Nanobody variants against a bacterial DUF1844 domain-containing protein

A phenylalanine on one helix of the target, a bacterial DUF1844 domain-containing protein, lay at the centre of this binding site, between a second helix and a loop bearing two adjacent methionines. All structures and binding outcomes described here were computed, and none was measured in an experiment.

Target sequence: MTDDKKAHTEDAGGKPQTSGSPPLPTINFATFIFSLNSSALVQLGMMEDPMTGQKTKNLPMAKQTIDVISMLEEKTRGNLDGDEAAMIKNILYDLRILYVKEKG

Starting nanobody sequence: EVQLVESGGGVVQPGGSLRLSCAASGFTLSDFPMSWVRQAPGKGPEWVSWITGITGFAFYADSVKGRFTISRDNSKNTLYLQMNSLRPEDTALYYCATDLGLFGPFRSSSQGTLVTVSS

A model of the two together, with the target as the first chain:
């Protein structure tokens, strides 16, 4: 009995811009690997570093992050559901392609 | 210079459908993983779906599997979320993102698009 009363939260549109920190999403395997993927993209110089606002390529660190994801794939083998297994396989494929392109 | 602009939200009855759009500029959308995140009133953000960059493989939270479809149109540099069989619990602010904020500041558009499912 709480359905339509819960729709009252934000009239202004957009994500709240508060001085406090917003809550973080619940961690699971998918969101953890997604975040490692984003870190590798920053290290490849493809996204701005959120702390500096600049794109800086660090290929040795990018390779290390990719190797961490590869190690996680190996260590979790046999313990992932089909979606999780496909996810980490596709992320590794994407990152390896991007690494080769950035290495030149 | 990177911008993400969501649209397509609105008020819909339970069982209805909406298609959300996220127009990207300042980068090539198909090179990056993209996600949809929602935040319901009084709750924390919930990851909904994401799509890998080059391979374009899609993933979904259990709460939306079979009802929502993430897709993209690379010629328009636009990400989509087709939402079918909507339920009142799908009511939330929806936004697209390239990062979920686990290892640094969260990057998404500041707007989002509001979806209200109410009879």

Numbering runs sequentially along each chain, not by an antibody scheme. The central residue, target Phe34, was initially met by binder Pro33, Trp50 and Leu100. On one side, binder Gly53, Ile54 and Thr55 hydrogen-bonded to target Asp94, and on the other, binder Phe32 lay against target Met46 and Met47. Each candidate was made from the best design so far, called the working design, and compared with it.

Changing binder Phe32 to Ile boosted predicted affinity. Phenylalanine had touched target Met46 and Met47, whereas isoleucine touched only Met47, and a few contacts along the second helix rearranged. Since the new residue reached less of the target, the gain may have come from a compact aliphatic side chain fitting more easily beside the methionines. Ile32 was carried forward.

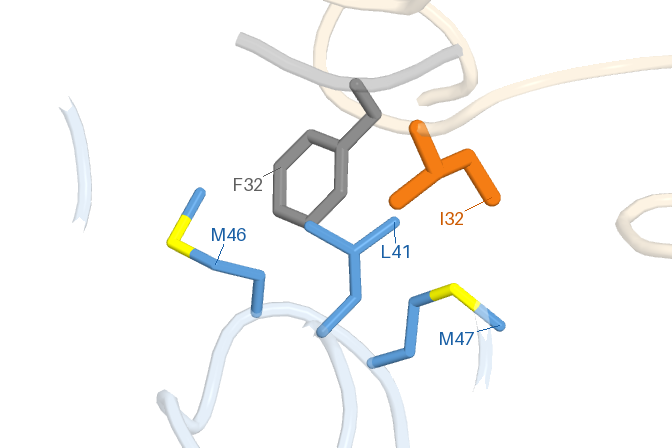
Binder Phe32 to Ile beside target Leu41, Met46 and Met47, with the old side chain gray, the new one orange and target residues blue. Dashes in these pictures mark polar contacts in a single prediction; the text counts only contacts that most of the models share.

With binder Ile32 changed to Phe and Phe57 to Gly, the working design remained the better predicted binder. Ile32 had touched target Met47, and binder Phe57 had covered target Ala86, Met87 and Asn90. The candidate could not be placed reliably. Glycine would leave that stretch of helix uncovered, but its cost could not be separated from that of restoring Phe32.

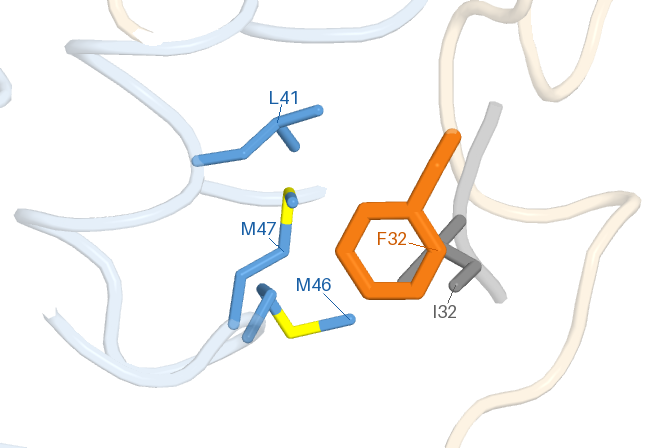
Binder Ile32 to Phe, with target Leu41, Met46 and Met47.

For binder Leu102 to Gln, predicted binding moved downward. Leucine had rested on target Ser35, and the candidate had no dependable pose. Target Ile27, Phe32 and Leu36 make the surroundings largely nonpolar, so an amide there probably gave up water without finding enough hydrogen-bond partners.

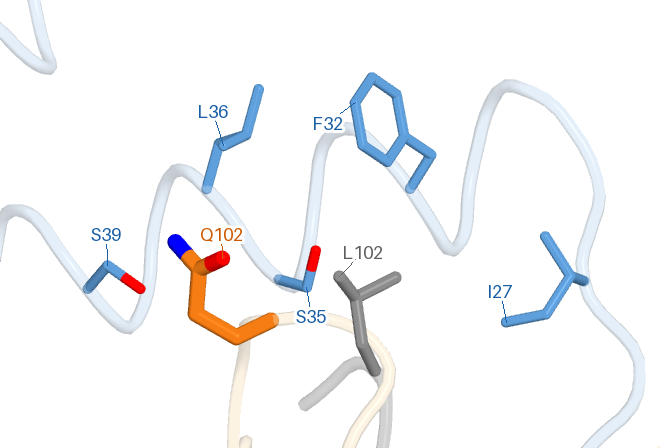
Binder Leu102 to Gln, laid onto the earlier pose, with target Ile27, Phe32, Ser35 and Leu36.

In terms of modelled binding, changing binder Gly101 to Arg put the candidate on par with the working design. Glycine had made no consistent contact. Arginine reached target Pro50 in a shifted pose, where binder Pro105 met target Met51 and binder Phe59 left target Glu84. The long side chain apparently found room but brought no net benefit, and Gly101 stayed.

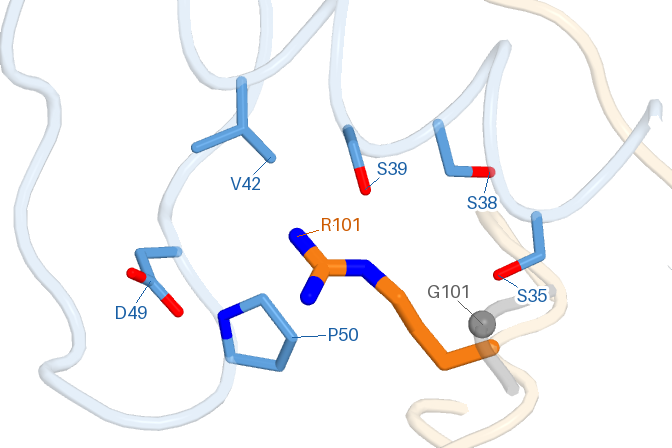
Binder Gly101 to Arg, with target Ser38, Val42, Asp49 and Pro50.

Ile32 to Met in the binder left predicted binding about as it was. Methionine added target Met46 to the Met47 contact that isoleucine already made. Phenylalanine had touched both as well, which suggested that an adaptable aliphatic shape counted for more than reaching both methionines. The working design kept Ile32.

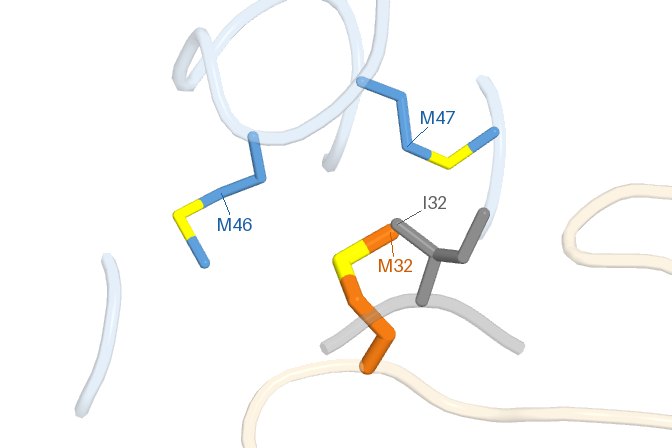
Binder Ile32 to Met, with target Met46 and Met47.

Changing binder Phe106 to Val spared predicted affinity. Neither side chain held a consistent contact with the target, although the pose shifted. The aromatic ring seemed to contribute little in this design, and the change was not adopted.

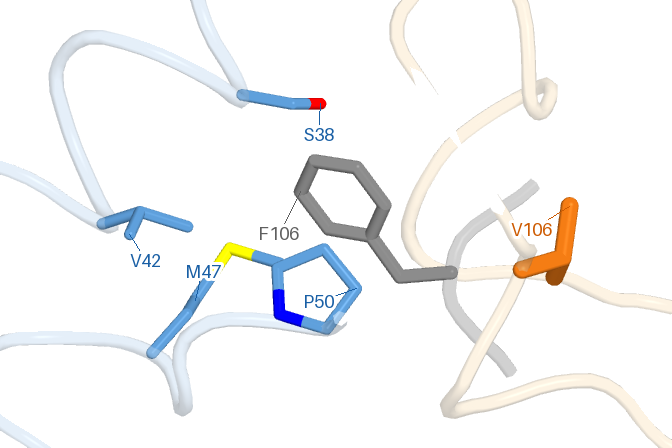
Binder Phe106 to Val, with target Ser38, Val42, Met47 and Pro50.

When binder Thr52 went to Ile and Ser108 to Tyr, the working design was predicted to be the better binder by far. Thr52 had only grazed target Asp94, binder Ser108 had no regular partner, and the candidate's placement was uncertain. Those sparse contacts did not explain so large a loss. Removing a hydroxyl near an aspartate may have hurt, but neither change was tried alone.

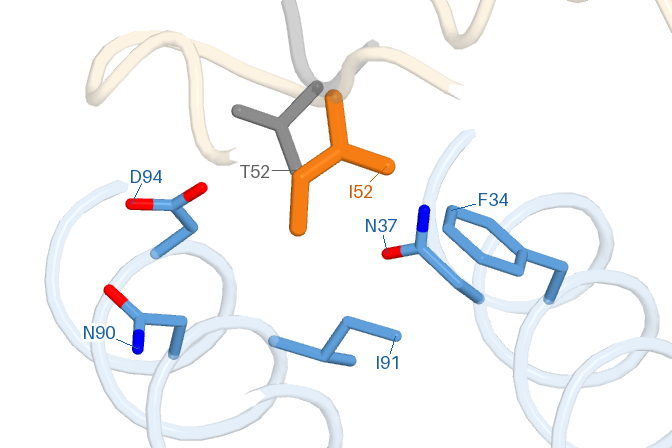
Binder Thr52 to Ile, with target Phe34, Asn37, Asn90, Ile91 and Asp94.

For binder Thr55 to Gln, the direction of predicted binding was downward. Threonine had lain against target Tyr93 and hydrogen-bonded to target Asp94, while glutamine gave no trustworthy pose. Glutamine can also donate hydrogen bonds, but its greater length probably carried the donor beyond the spot that suited the aspartate.

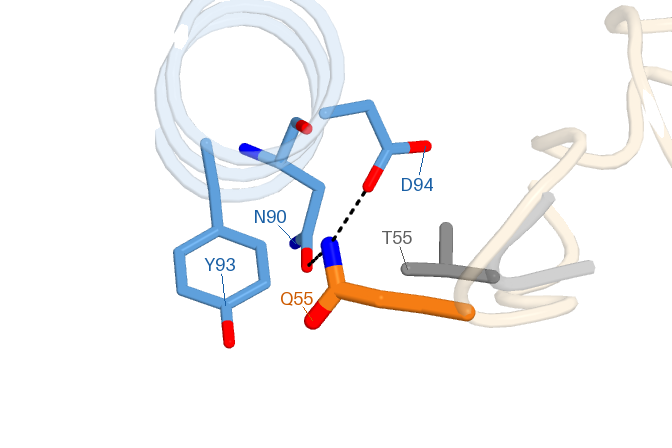
Binder Thr55 to Gln, with target Asn90, Tyr93 and Asp94.

Changing binder Thr52 to Arg and Phe59 to Arg made the candidate far inferior to the working design in computed binding. Thr52 had just brushed target Asp94, but binder Phe59 had spanned target Ala30, Phe34, Asp83, Glu84 and Met87. No reliable complex emerged. Despite the acidic residues nearby, two bulky charged groups may have been hard to bury against this partly nonpolar surface. Their individual shares were unknown.

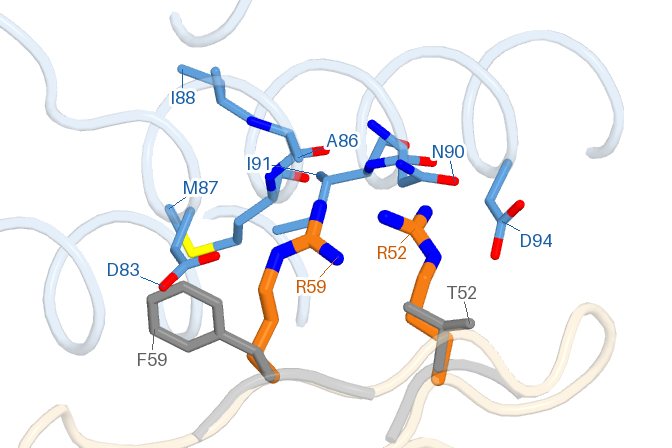
Binder Thr52 to Arg and Phe59 to Arg, laid onto the earlier pose, with target Asp83, Met87, Asn90, Ile91 and Asp94.

Asp31 to Leu together with Phe103 to Pro in the binder weakened predicted binding. Asp31 had touched target Met46, while binder Phe103 had no persistent contact in the working design. The candidate's pose was unresolved, and the contacts offered no clear cause. Proline might have distorted the loop carrying binder Leu100 and Leu102, though the other change could also have been responsible.

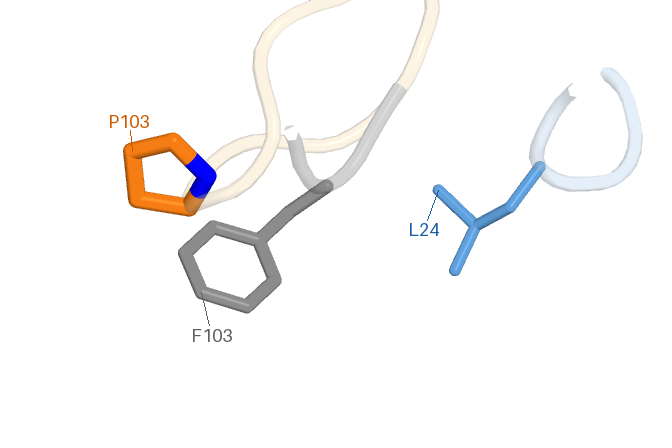
Binder Phe103 to Pro, laid onto the earlier pose, with target Leu24.

Changing binder Thr55 to Ser preserved predicted affinity. Serine lost threonine's contact with target Tyr93, but kept hydrogen bonding to target Asp94 and added a bond to target Asn90. The pose shifted, and the salt bridge from binder Arg107 to target Glu48 disappeared. The short hydroxyl-bearing side chain, common to both residues, appeared to be what mattered. Thr55 stayed.

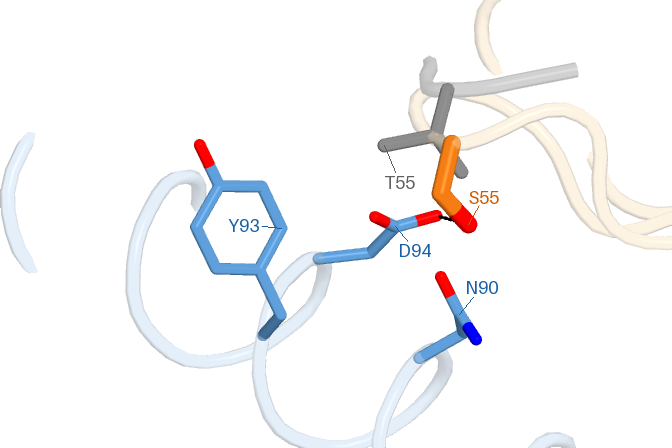
Binder Thr55 to Ser, with target Asn90, Tyr93 and Asp94.

With binder Thr55 changed to Tyr, the working design was still expected to bind better. The candidate had no convincing pose to compare with threonine's hold on target Tyr93 and Asp94. Tyrosine carries its hydroxyl at the far end of a large ring, presumably too far out to serve the same purpose.

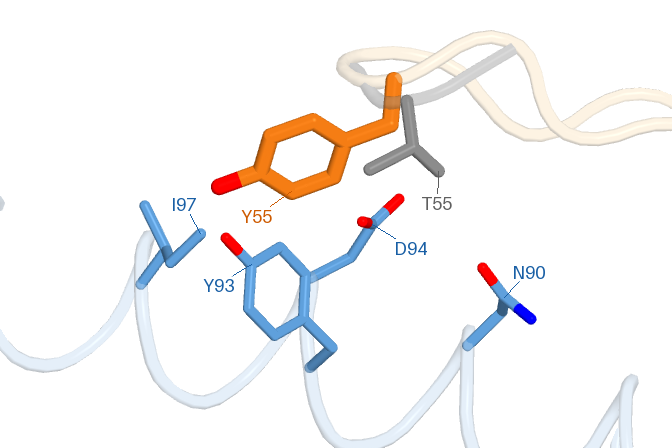
Binder Thr55 to Tyr, laid onto the earlier pose, with target Asn90, Tyr93, Asp94 and Ile97.

For binder Gly104 to Tyr, predicted binding showed no clear movement. Glycine had lacked a stable partner, and tyrosine reached target Pro50 as the pose shifted and binder Phe59 lost target Glu84. As with binder Arg101, touching this proline brought no overall advantage, and the change was set aside.

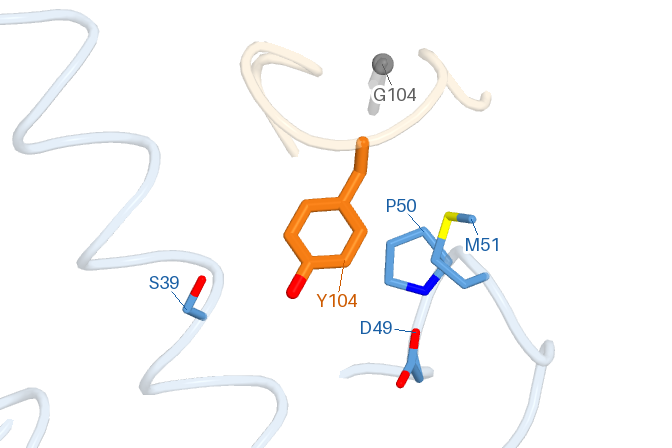
Binder Gly104 to Tyr, with the old binder laid onto the new pose beside target Ser39, Asp49, Pro50 and Met51.

In terms of predicted binding, changing binder Phe59 to Pro and Leu100 to Met made the candidate inferior to the working design. Phe59 had bridged both target helices, including Phe34 and Met87, and binder Leu100 had met target Thr31 and Phe34. The new complex could not be modelled with confidence. Proline would remove the ring and could disturb its strand, but a contribution from methionine could not be excluded.

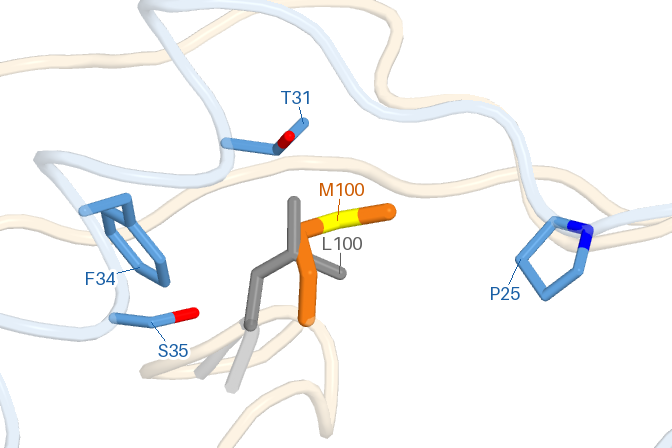
Binder Leu100 to Met, with target Pro25, Thr31, Phe34 and Ser35.

Pro33 to Ala in the binder greatly strengthened predicted binding. In the working design proline had touched target Leu41, whereas alanine sat against target Phe34. Binder Thr52 gained target Ile91 and binder Phe106 gained target Pro22, although the salt bridge from binder Arg107 to target Glu48 was lost. A smaller residue with a freer backbone probably let the binder settle more snugly around the central ring. Ala33 joined Ile32 in the working design.

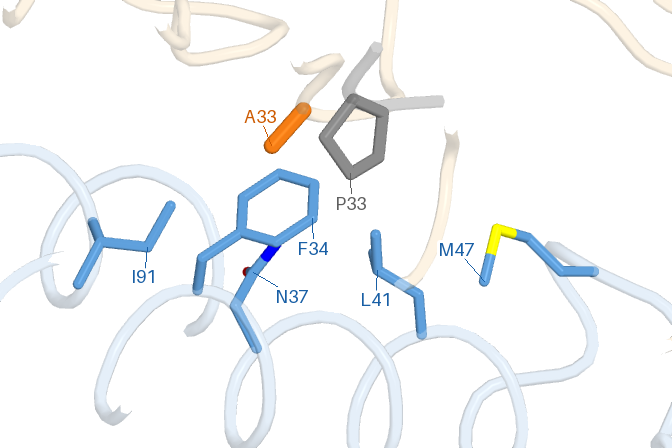
Binder Pro33 to Ala, with target Phe34, Asn37, Leu41, Met47 and Ile91.

Changing binder Ile32 to Phe, now on its own and beside Ala33, severely compromised predicted affinity. Isoleucine had by this point nestled among target Leu41, Met46 and Met47, and phenylalanine yielded no credible pose. This agreed with the first comparison and supported the inference that the patch accommodated a rigid aromatic ring poorly.

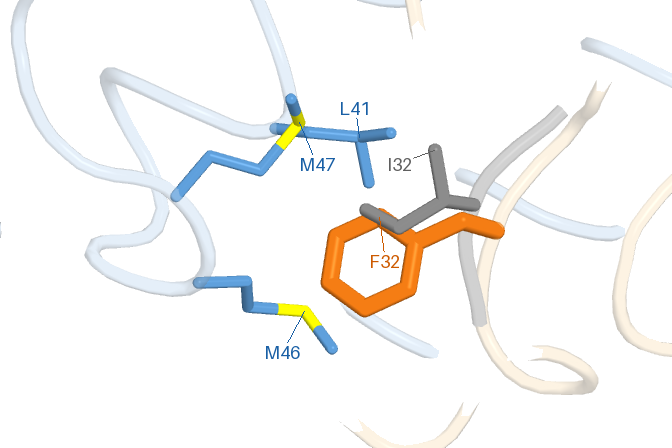
Binder Ile32 to Phe, shown near target Leu41, Met46 and Met47.

When binder Thr55 went to Asn, the working design stayed ahead in predicted binding. Threonine had been lying against target Asn90, Tyr93 and Asp94, hydrogen-bonding to Asn90 and Asp94. Asparagine retained target Asn90 and the backbone bond to Asp94, but lost the side-chain bond to that aspartate and the packing against both it and Tyr93. Binder Phe106 also left target Pro22. The result again pointed to a short hydroxyl as the aspartate's preferred partner.

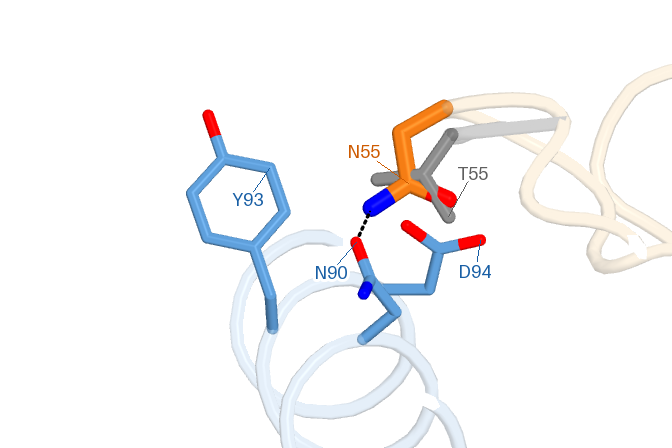
Binder Thr55 to Asn, with target Asn90, Tyr93 and Asp94.

For binder Leu100 to Ala, predicted binding went sharply downward. Leucine had covered target Thr31 and Phe34, and alanine reached only Phe34. Farther away, binder Pro45 lost target Pro23 and Leu24, and binder Thr52 lost target Ile91. Leucine's bulk seemed both to fill space against the helix and to keep other parts of the interface seated.

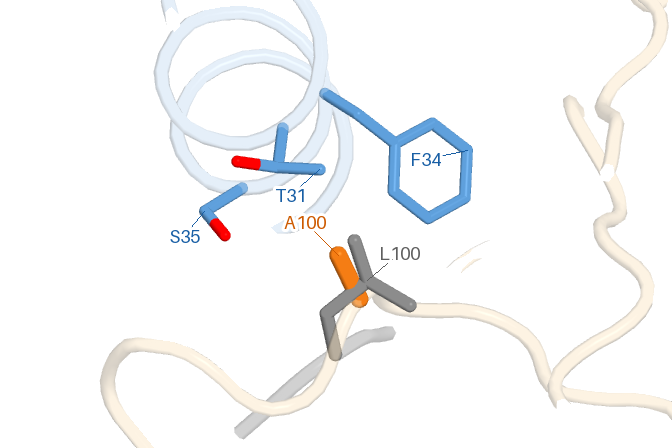
Binder Leu100 to Ala, with target Thr31, Phe34 and Ser35.

Changing binder Trp50 to Leu and Pro105 to Gly made the candidate superior to the working design in modelled binding. Leucine kept tryptophan's contacts with target Phe34 and Met87 but gave up Ile91, while binder position 105 only skimmed target Pro50 before and after. Binder Val2 gained target Met47, binder Leu102 lost target Ile27 and Phe32, and binder Phe106 lost target Pro22. Less crowding at the centre or a more flexible loop could have helped, but neither change was isolated. Both were carried forward.

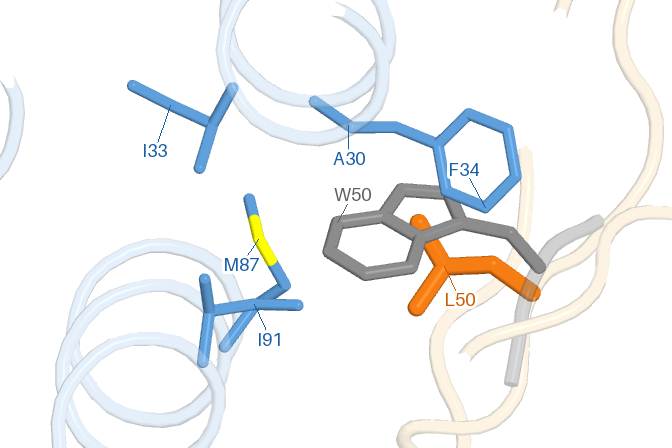
Binder Trp50 to Leu, with target Ala30, Ile33, Phe34, Met87 and Ile91.

That candidate was the best overall, combining Phe32 to Ile, Pro33 to Ala, Trp50 to Leu and Pro105 to Gly. It was predicted to bind far better than the starting nanobody, and its interface was modelled with confidence.

Final nanobody sequence: EVQLVESGGGVVQPGGSLRLSCAASGFTLSDIAMSWVRQAPGKGPEWVSLITGITGFAFYADSVKGRFTISRDNSKNTLYLQMNSLRPEDTALYYCATDLGLFGGFRSSSQGTLVTVSS

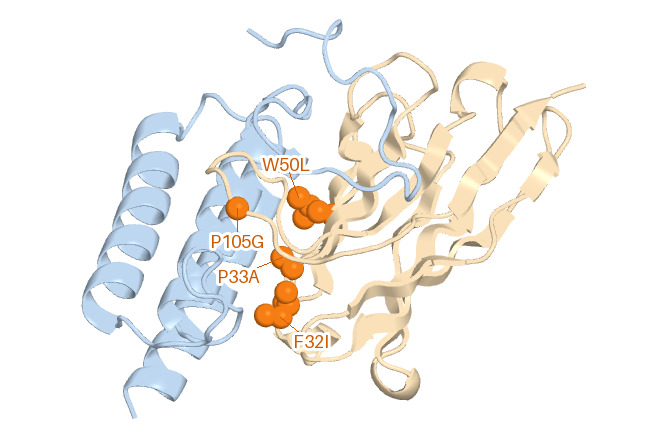
The whole final complex, with the target pale blue, the binder pale orange and side chains that differ from the start as orange spheres.

The predictions favored a closely fitted nonpolar surface around target Phe34, supplied by binder Ala33, Leu50 and Leu100. Size mattered position by position: alanine was much better than proline at 33 and much worse than leucine at 100, while Leu50 was supported only in company with Gly105. Against target Leu41, Met46 and Met47, they favored an aliphatic residue at binder position 32, with methionine matching isoleucine where it was tried. At target Asp94, they favored backbone hydrogen bonds from binder residues 53 to 55, with threonine or serine at 55.

The predictions also favored keeping binder Leu102 over a polar glutamine and, less certainly, keeping Thr52, Phe57 and Phe59, which were altered only in paired changes. Extra bulk toward target Pro50 earned nothing, and the salt bridge to target Glu48 appeared dispensable. The clearest binder choices to avoid, on this computed evidence, were phenylalanine at 32, proline at 33, an amide or a large ring at 55, and a side chain as short as alanine at 100.